Scientist: The target is an insertion element IS402-like domain-containing protein: MVGIVERLVPDELWELFQRVVPEAPSRPQGGGRRRHGDREVLAAIVFVATSGCTWQQLPSASFGPSGATAHRRFAEWTKARVWARLHRLVLDELGARGELDWSRCAVDSVNMRALKRGT

The starting binder is a nanobody, numbered sequentially along its chain: EVQLVESGGGLVEAGGSLRLSCVASGLRRYVLMEAWFRQVPGQEREFVSHIYVNLDATYYADSVKGRFTISRDNAKNAMYLQMNELKPDDTAVYYCAARVLIPPPSYDEKAYDFWGQGTQVTVSS

The two are predicted to dock like this:
Amino acid sequence: MVGIVERLVPDELWELFQRVVPEAPSRPQGGGRRRHGDREVLAAIVFVATSGCTWQQLPSASFGPSGATAHRRFAEWTKARVWARLHRLVLDELGARGELDWSRCAVDSVNMRALKRGT
Amino acid sequence: EVQLVESGGGLVEAGGSLRLSCVASGLRRYVLMEAWFRQVPGQEREFVSHIYVNLDATYYADSVKGRFTISRDNAKNAMYLQMNELKPDDTAVYYCAARVLIPPPSYDEKAYDFWGQGTQVTVSS
Repeated sequence: MVGIVERLVPDELWELFQRVVPEAPSRPQGGGRRRHGDREVLAAIVFVATSGCTWQQLPSASFGPSGATAHRRFAEWTKARVWARLHRLVLDELGARGELDWSRCAVDSVNMRALKRGT
Repeated sequence: EVQLVESGGGLVEAGGSLRLSCVASGLRRYVLMEAWFRQVPGQEREFVSHIYVNLDATYYADSVKGRFTISRDNAKNAMYLQMNELKPDDTAVYYCAARVLIPPPSYDEKAYDFWGQGTQVTVSS
């Protein structure tokens, strides 16, 4: 059974997220310490975004990080423009299959409606 | 290539039911949330309901709670809106929509990246 973190942050999304998150001293791949905190934090942020709960209501036992930790990391990643970069990267992956490409050059994520794919 | 296709709209008497379908293609596992919006001519699009694709977490606008149910069939990559106890005020073009990024939470149509062309629902009194 896939746990809640993997359901909220599937491997494909996690792979893309790692490309845009601010650099850590090492990548948690294979041999070193894992950066499992980032995936759990991302899952917590997604849960808050999708459930309507507040940061204080985050079920920390299910995710690991506290609501305060998740909120702090959300603010850090927002300041580092992680969400805009991730959004562009996902749209680029979808665009490699014949989708709208010109929207990437002119946009932050807030304005994507005006640049919607015309197919 | 991403496409969303609605179906199931039509004319129904007040108190009746309709089931809308939205079949998605090209979204892959990057899509995090799908939603229904509706629009009456001359008004802005109104949020109806959303479902998180990777969980069975669902949310409804107050005006439809208890009457509408959103669901997904992941095997068919389809989203549904079961609409019961329909009222003339539910008359609108219904759109399915999808977004690839979630934070922060939003019921705003501007947060959605992909849209269907819409299906008309008309509820006669």

Colleague: All structures and binding effects here are computed, not measured.

Scientist: After L27Y+Y30E+Y59L+I102A, does the binder bind more or less avidly?

Colleague: Far less avidly, the prediction says, and its placement is uncertain. Binder Y30, in CDR1, originally lies against target E12, L16, V90, E93 and L94. Glutamate would put negative charge beside two acids, while I102A shortens a CDR3 side chain touching target A49 and T50. The start remains the reference.

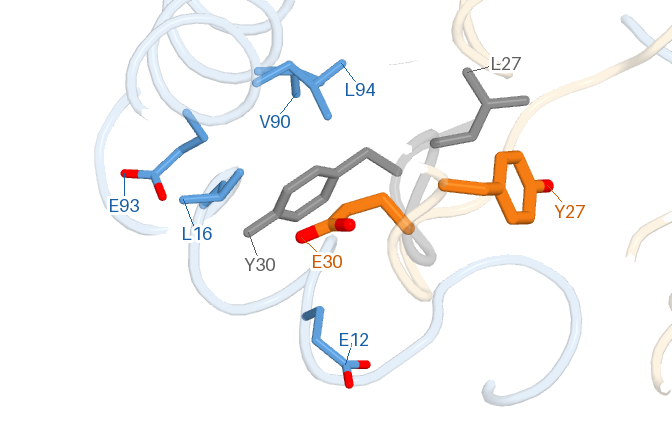
Y30E and L27Y overlaid on the earlier pose near target E12, V90 and E93, with old side chains gray, new ones orange and target residues blue. Each close-up shows one of several predicted models, with close polar atoms joined by dashes; a bond that most other predictions lack is treated as absent in the text.

Scientist: With L27K+R28Y, does it become less sticky?

Colleague: Yes, it's predicted to be less sticky. Both CDR1 residues only graze target L94 beforehand, and the variant has no reliable pose, so contacts don't explain the loss.

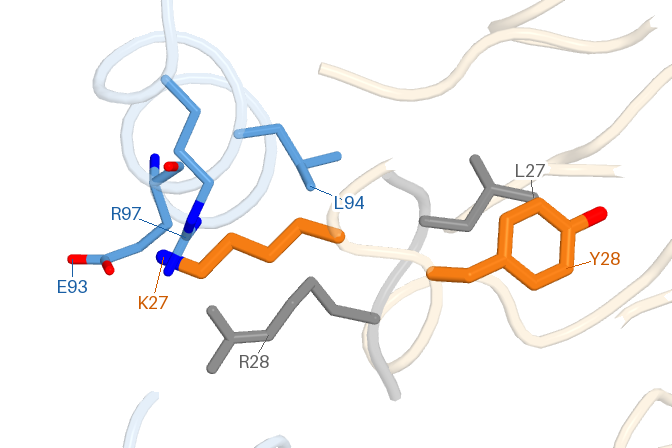
R28Y and L27K overlaid on the earlier pose near target E93 and L94.

Scientist: Would M33S+Y52W+N54D+Y59Q hurt how it sticks?

Colleague: Yes, it's predicted to hurt badly. In the reference, CDR2's Y52 and N54 hydrogen-bond to the target backbone at L8 and R7, and binder M33 touches target T50. Replacing all three may unseat this edge, though the new pose is too uncertain to tell.

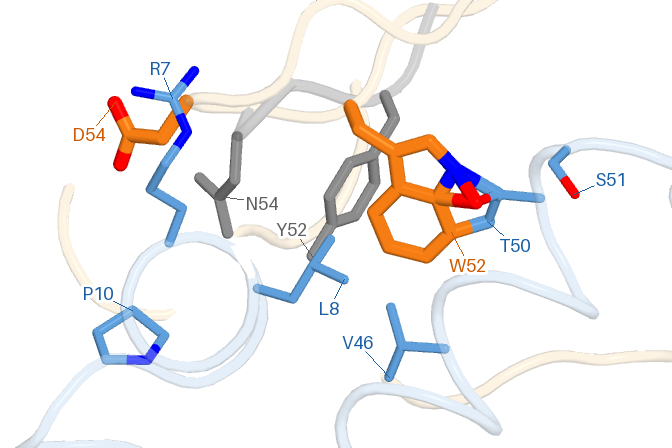
Y52W and N54D near target R7, L8 and T50.

Scientist: Would G26I+L32K+L101W+P105E leave it binding any differently from the reference?

Colleague: Yes, more weakly in the model, without a dependable pose. CDR3's L101 sits against target W83, L86 and H87, where tryptophan may be too bulky. P105E also puts charge where proline meets the target's nonpolar A49.

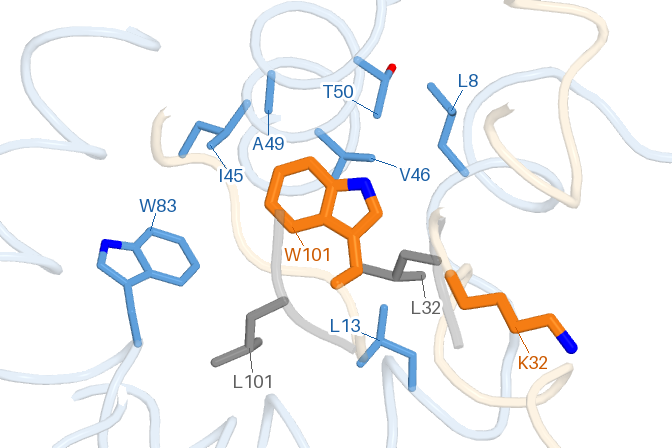
L101W and L32K overlaid on the earlier pose near target V46 and W83.

Scientist: After R28N+I102V+F114N, is binding more or less avid?

Colleague: Computed binding is much less avid, with no clear placement. CDR3's F114 covers target L91 and L94, which polar asparagine would probably do poorly. Valine also trims the binder side chain facing target A49 and T50.

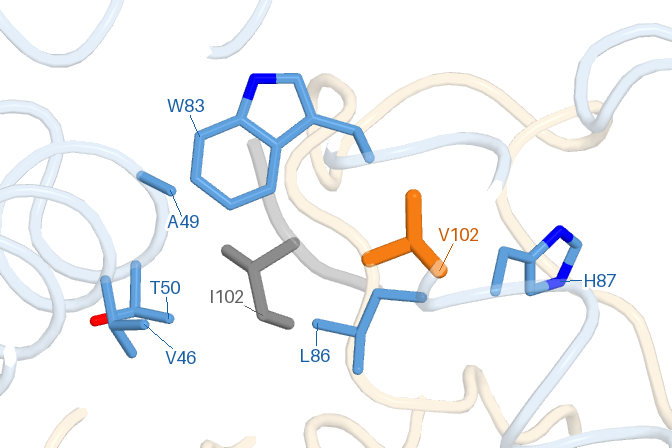
I102V overlaid on the earlier pose near target A49 and T50.

Scientist: Does Y30L+L32F+L101A+P103F make it less sticky?

Colleague: No, it's predicted to be stickier, and this becomes the reference. Binder L30 keeps the tyrosine's partners and adds target L13, while binder F32 reaches target V46. In CDR3, F103 retains target I45, F74 and W83 and adds A49 and M112; the smaller A101 keeps target H87, trading W83 and L86 for W102. The pose shifts, costing binder Y52 its bond to target L8. Better hydrophobic fit is plausible, but no single change can claim it.

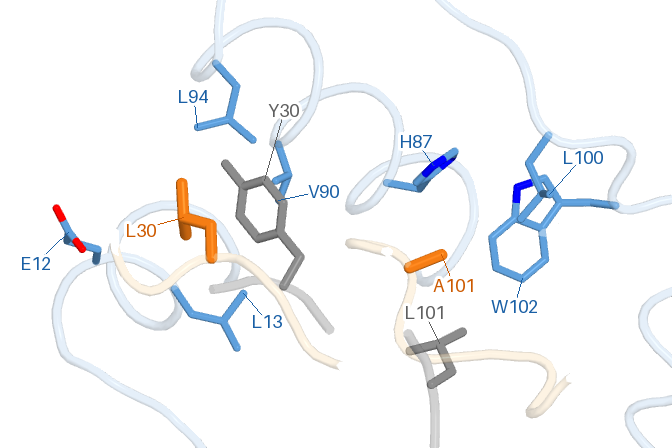
Y30L and L101A near target L13, H87 and W102.

Scientist: Would R28Y+L55W+R99Y+F103A hurt?

Colleague: Yes, a large loss is predicted. Binder R28 now forms salt bridges with target E12 and E93, and tyrosine loses both. Alanine at 103 gives up the ring's hydrophobic contacts, touching only target A106 as the pose moves. CDR2's W55 keeps target L8 but loses F47.

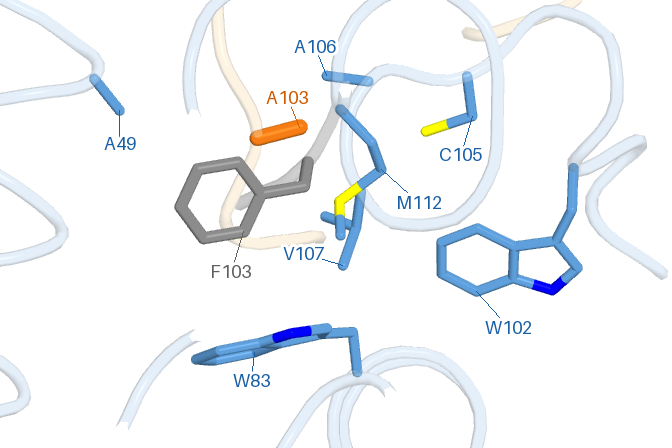
F103A near target A49, W83 and A106.

Scientist: Would V100Y+I102F+Y107Q+F114W bind any differently?

Colleague: Yes, far more weakly by prediction, with no trustworthy pose. Three nonpolar CDR3 residues grow, perhaps crowding target V46, V90, L91 and L94. The change also removes binder Y107, which hydrogen-bonds to the target's T119 backbone.

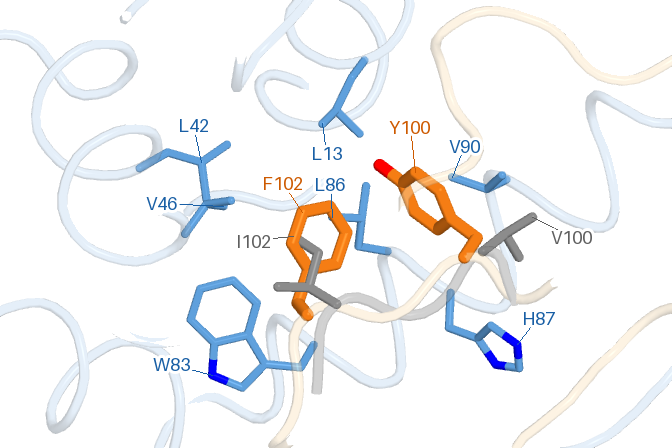
I102F and V100Y overlaid on the earlier pose near target V46 and V90.

Scientist: After G26A+R29P+A101G, does it bind more or less avidly?

Colleague: Much less avidly, the model suggests. Proline at binder 29 still touches target P10 but loses arginine's salt bridge to E12, and it has no backbone NH to offer instead. Without its methyl group, binder 101 only brushes target H87, and binder D113 loses its packing there too.

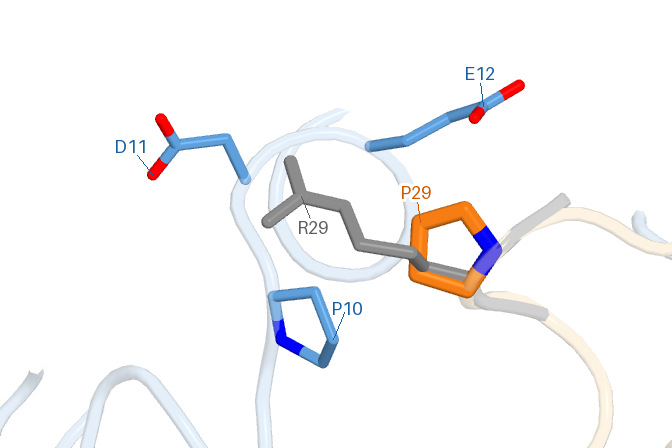
R29P near target P10 and E12.

Scientist: With G26R+P105R+A111D, does it become less sticky?

Colleague: Yes, less sticky, as modelled. Binder P105 rests on target L115, whereas arginine just skims A49; the other two positions make little contact either way. The pose shifts and binder R28 loses its salt bridge to target E93, so the cost may be indirect.

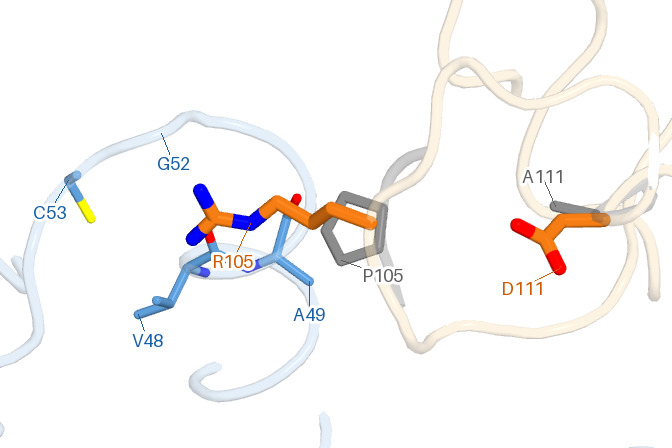
P105R and A111D near target A49 and G52, with the old binder laid onto the new pose.

Scientist: Would L27K+R28K+A57V hurt?

Colleague: Yes, it's expected to hurt considerably. CDR2's V57 gains target F47, T50 and S51, but the binder shifts and K28 holds neither of arginine's salt bridges. Binder F114 also leaves target L91. Positive charge alone apparently doesn't preserve the CDR1 contacts.

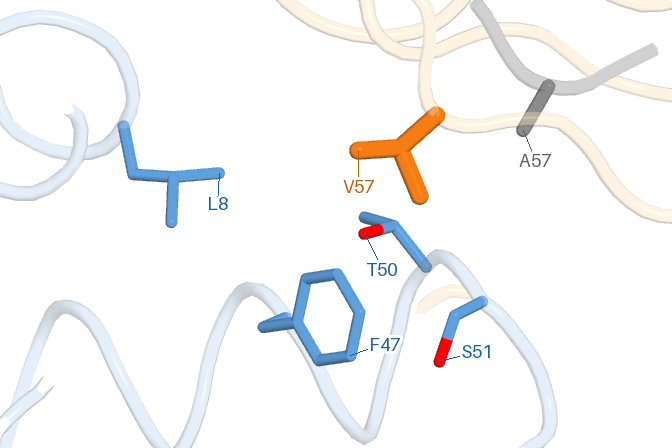
A57V near target F47, T50 and S51.

Scientist: Would R29S+N54G+P105G bind any differently?

Colleague: Yes, more strongly in the prediction, making it the new reference. Binder S29 replaces the salt bridge to target E12 with side-chain and backbone hydrogen bonds. G54 hydrogen-bonds through its backbone to target R7, while G105 makes only faint contact. Small residues may let these loops settle into better bonding geometry.

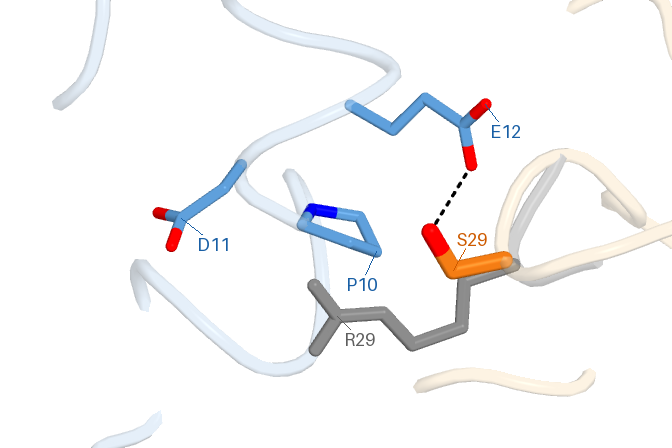
R29S near target P10 and E12.

Scientist: After F32N+Y52D+L55F+D113G, is it more or less avid?

Colleague: Far less avid, by calculation. Binder F32 and Y52 both lean on target T50, and their polar replacements largely let go. G113 loses aspartate's hydrogen bond to target H87. Binder F55 finds new partners in the shifted pose, including target I4 and F63, but these apparently don't compensate.

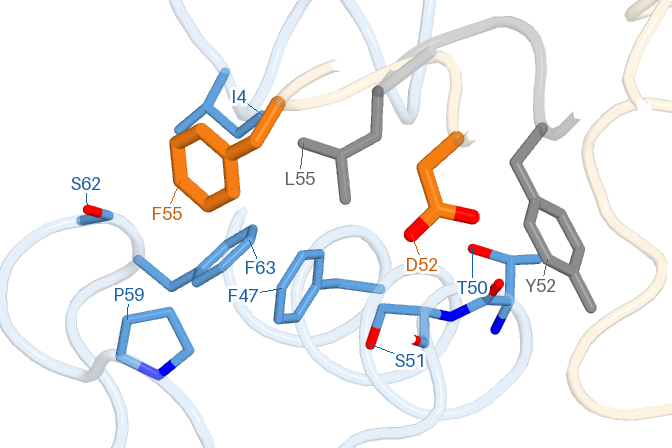
L55F and Y52D near target I4, T50 and F63.

Scientist: Does F103M+A111Q make it less sticky?

Colleague: No, it's predicted to be about equally sticky, so the reference stays. Binder M103 leaves target I45, A49, W83 and V107 for W102 and C105. Binder Q111 hydrogen-bonds to the target's D101 backbone, and binder P104 picks up target A49 and M112. Gains and losses may cancel.

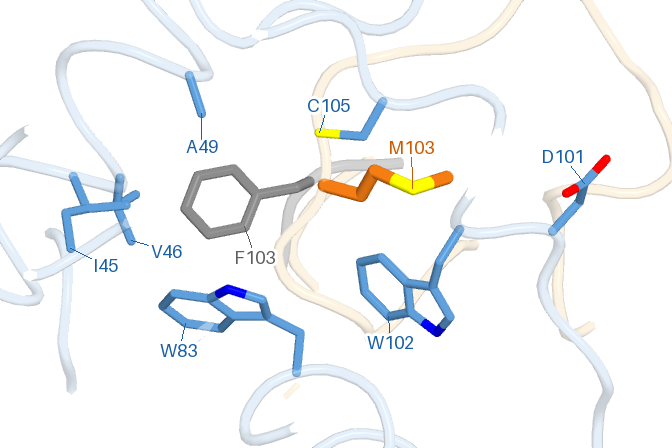
F103M near target W83, W102 and C105.

Scientist: Would L30F+K110D hurt?

Colleague: No, it's predicted to help, and both changes are kept. Binder F30 holds leucine's contacts and adds target E93, offering a broad ring to a largely nonpolar patch. CDR3's D110 makes a backbone hydrogen bond to target R104, and replacing lysine may ease repulsion near that arginine. Their separate contributions are unknown.

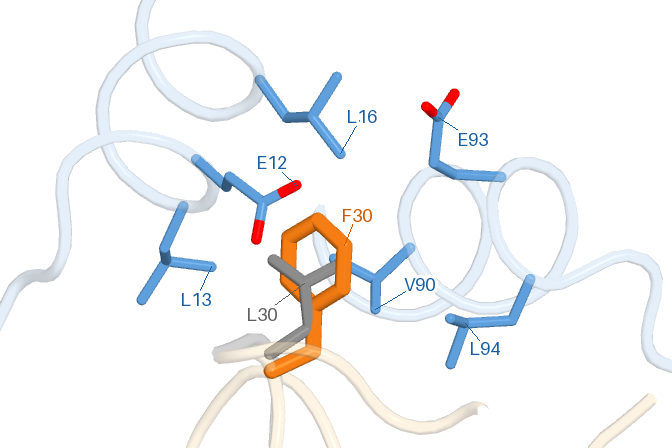
L30F near target L13, L16, V90 and E93.

Scientist: Would D113E+F114Y bind any differently?

Colleague: Yes, much more weakly according to the model, and the pose becomes unreliable. Both look conservative, but a longer acid may misalign the hydrogen bond to target H87, and tyrosine brings a hydroxyl toward the target's nonpolar L91, L94 and A96.

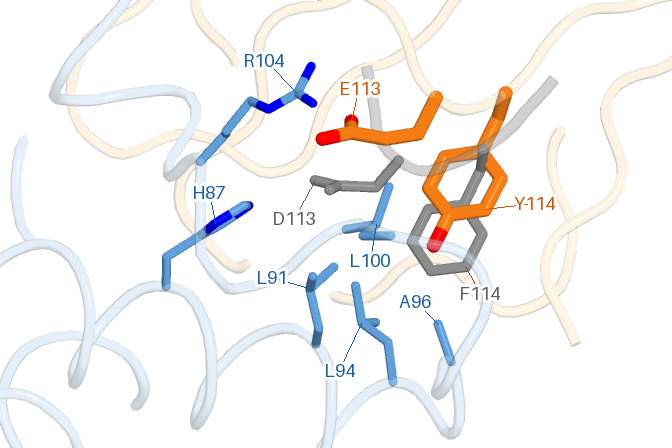
D113E and F114Y near target H87, L91 and L94.

Scientist: Which design comes out best?

Colleague: The one combining Y30L+L32F+L101A+P103F, R29S+N54G+P105G and then L30F+K110D. It has a confidently modelled interface and far better predicted binding than the start: EVQLVESGGGLVEAGGSLRLSCVASGLRSFVFMEAWFRQVPGQEREFVSHIYVGLDATYYADSVKGRFTISRDNAKNAMYLQMNELKPDDTAVYYCAARVAIFPGSYDEDAYDFWGQGTQVTVSS

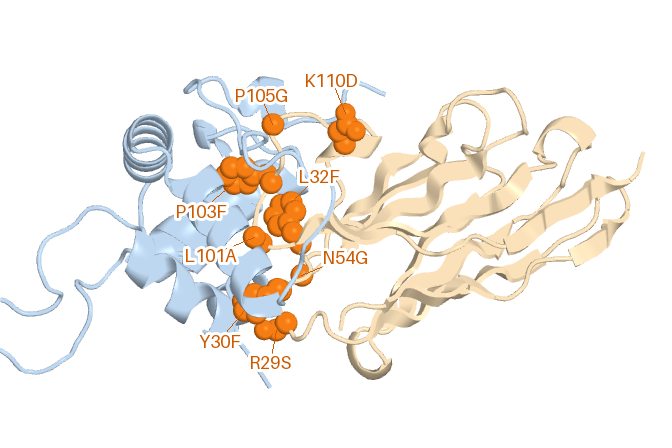
The final complex, with the target pale blue, the binder pale orange and side chains differing from the start as orange spheres.

Scientist: What does this target want from a binder?

Colleague: The predictions favor hydrophobic coverage bordered by well-placed polar bonds. Binder F30 covers target L13, L16 and V90, while V100 and F114 share target L91 and L94, with a small alanine at 101. Position 103 suits a large nonpolar side chain, with phenylalanine facing target I45, F74 and W83. Binder F32, Y52 and L55 gather around target T50.

For polar contacts, they favor binder R28 bridging target E12 and E93, S29 bonding to E12, and D113 bonding to H87. Binder G54, Y107 and D110 add hydrogen bonds involving the backbone.

They disfavor acid at binder 30, proline at 29, alanine at 103, polar replacements around target T50, and replacing binder R28, I102, D113 or F114, even conservatively. Every variant combines changes, so each single-position preference remains an inference.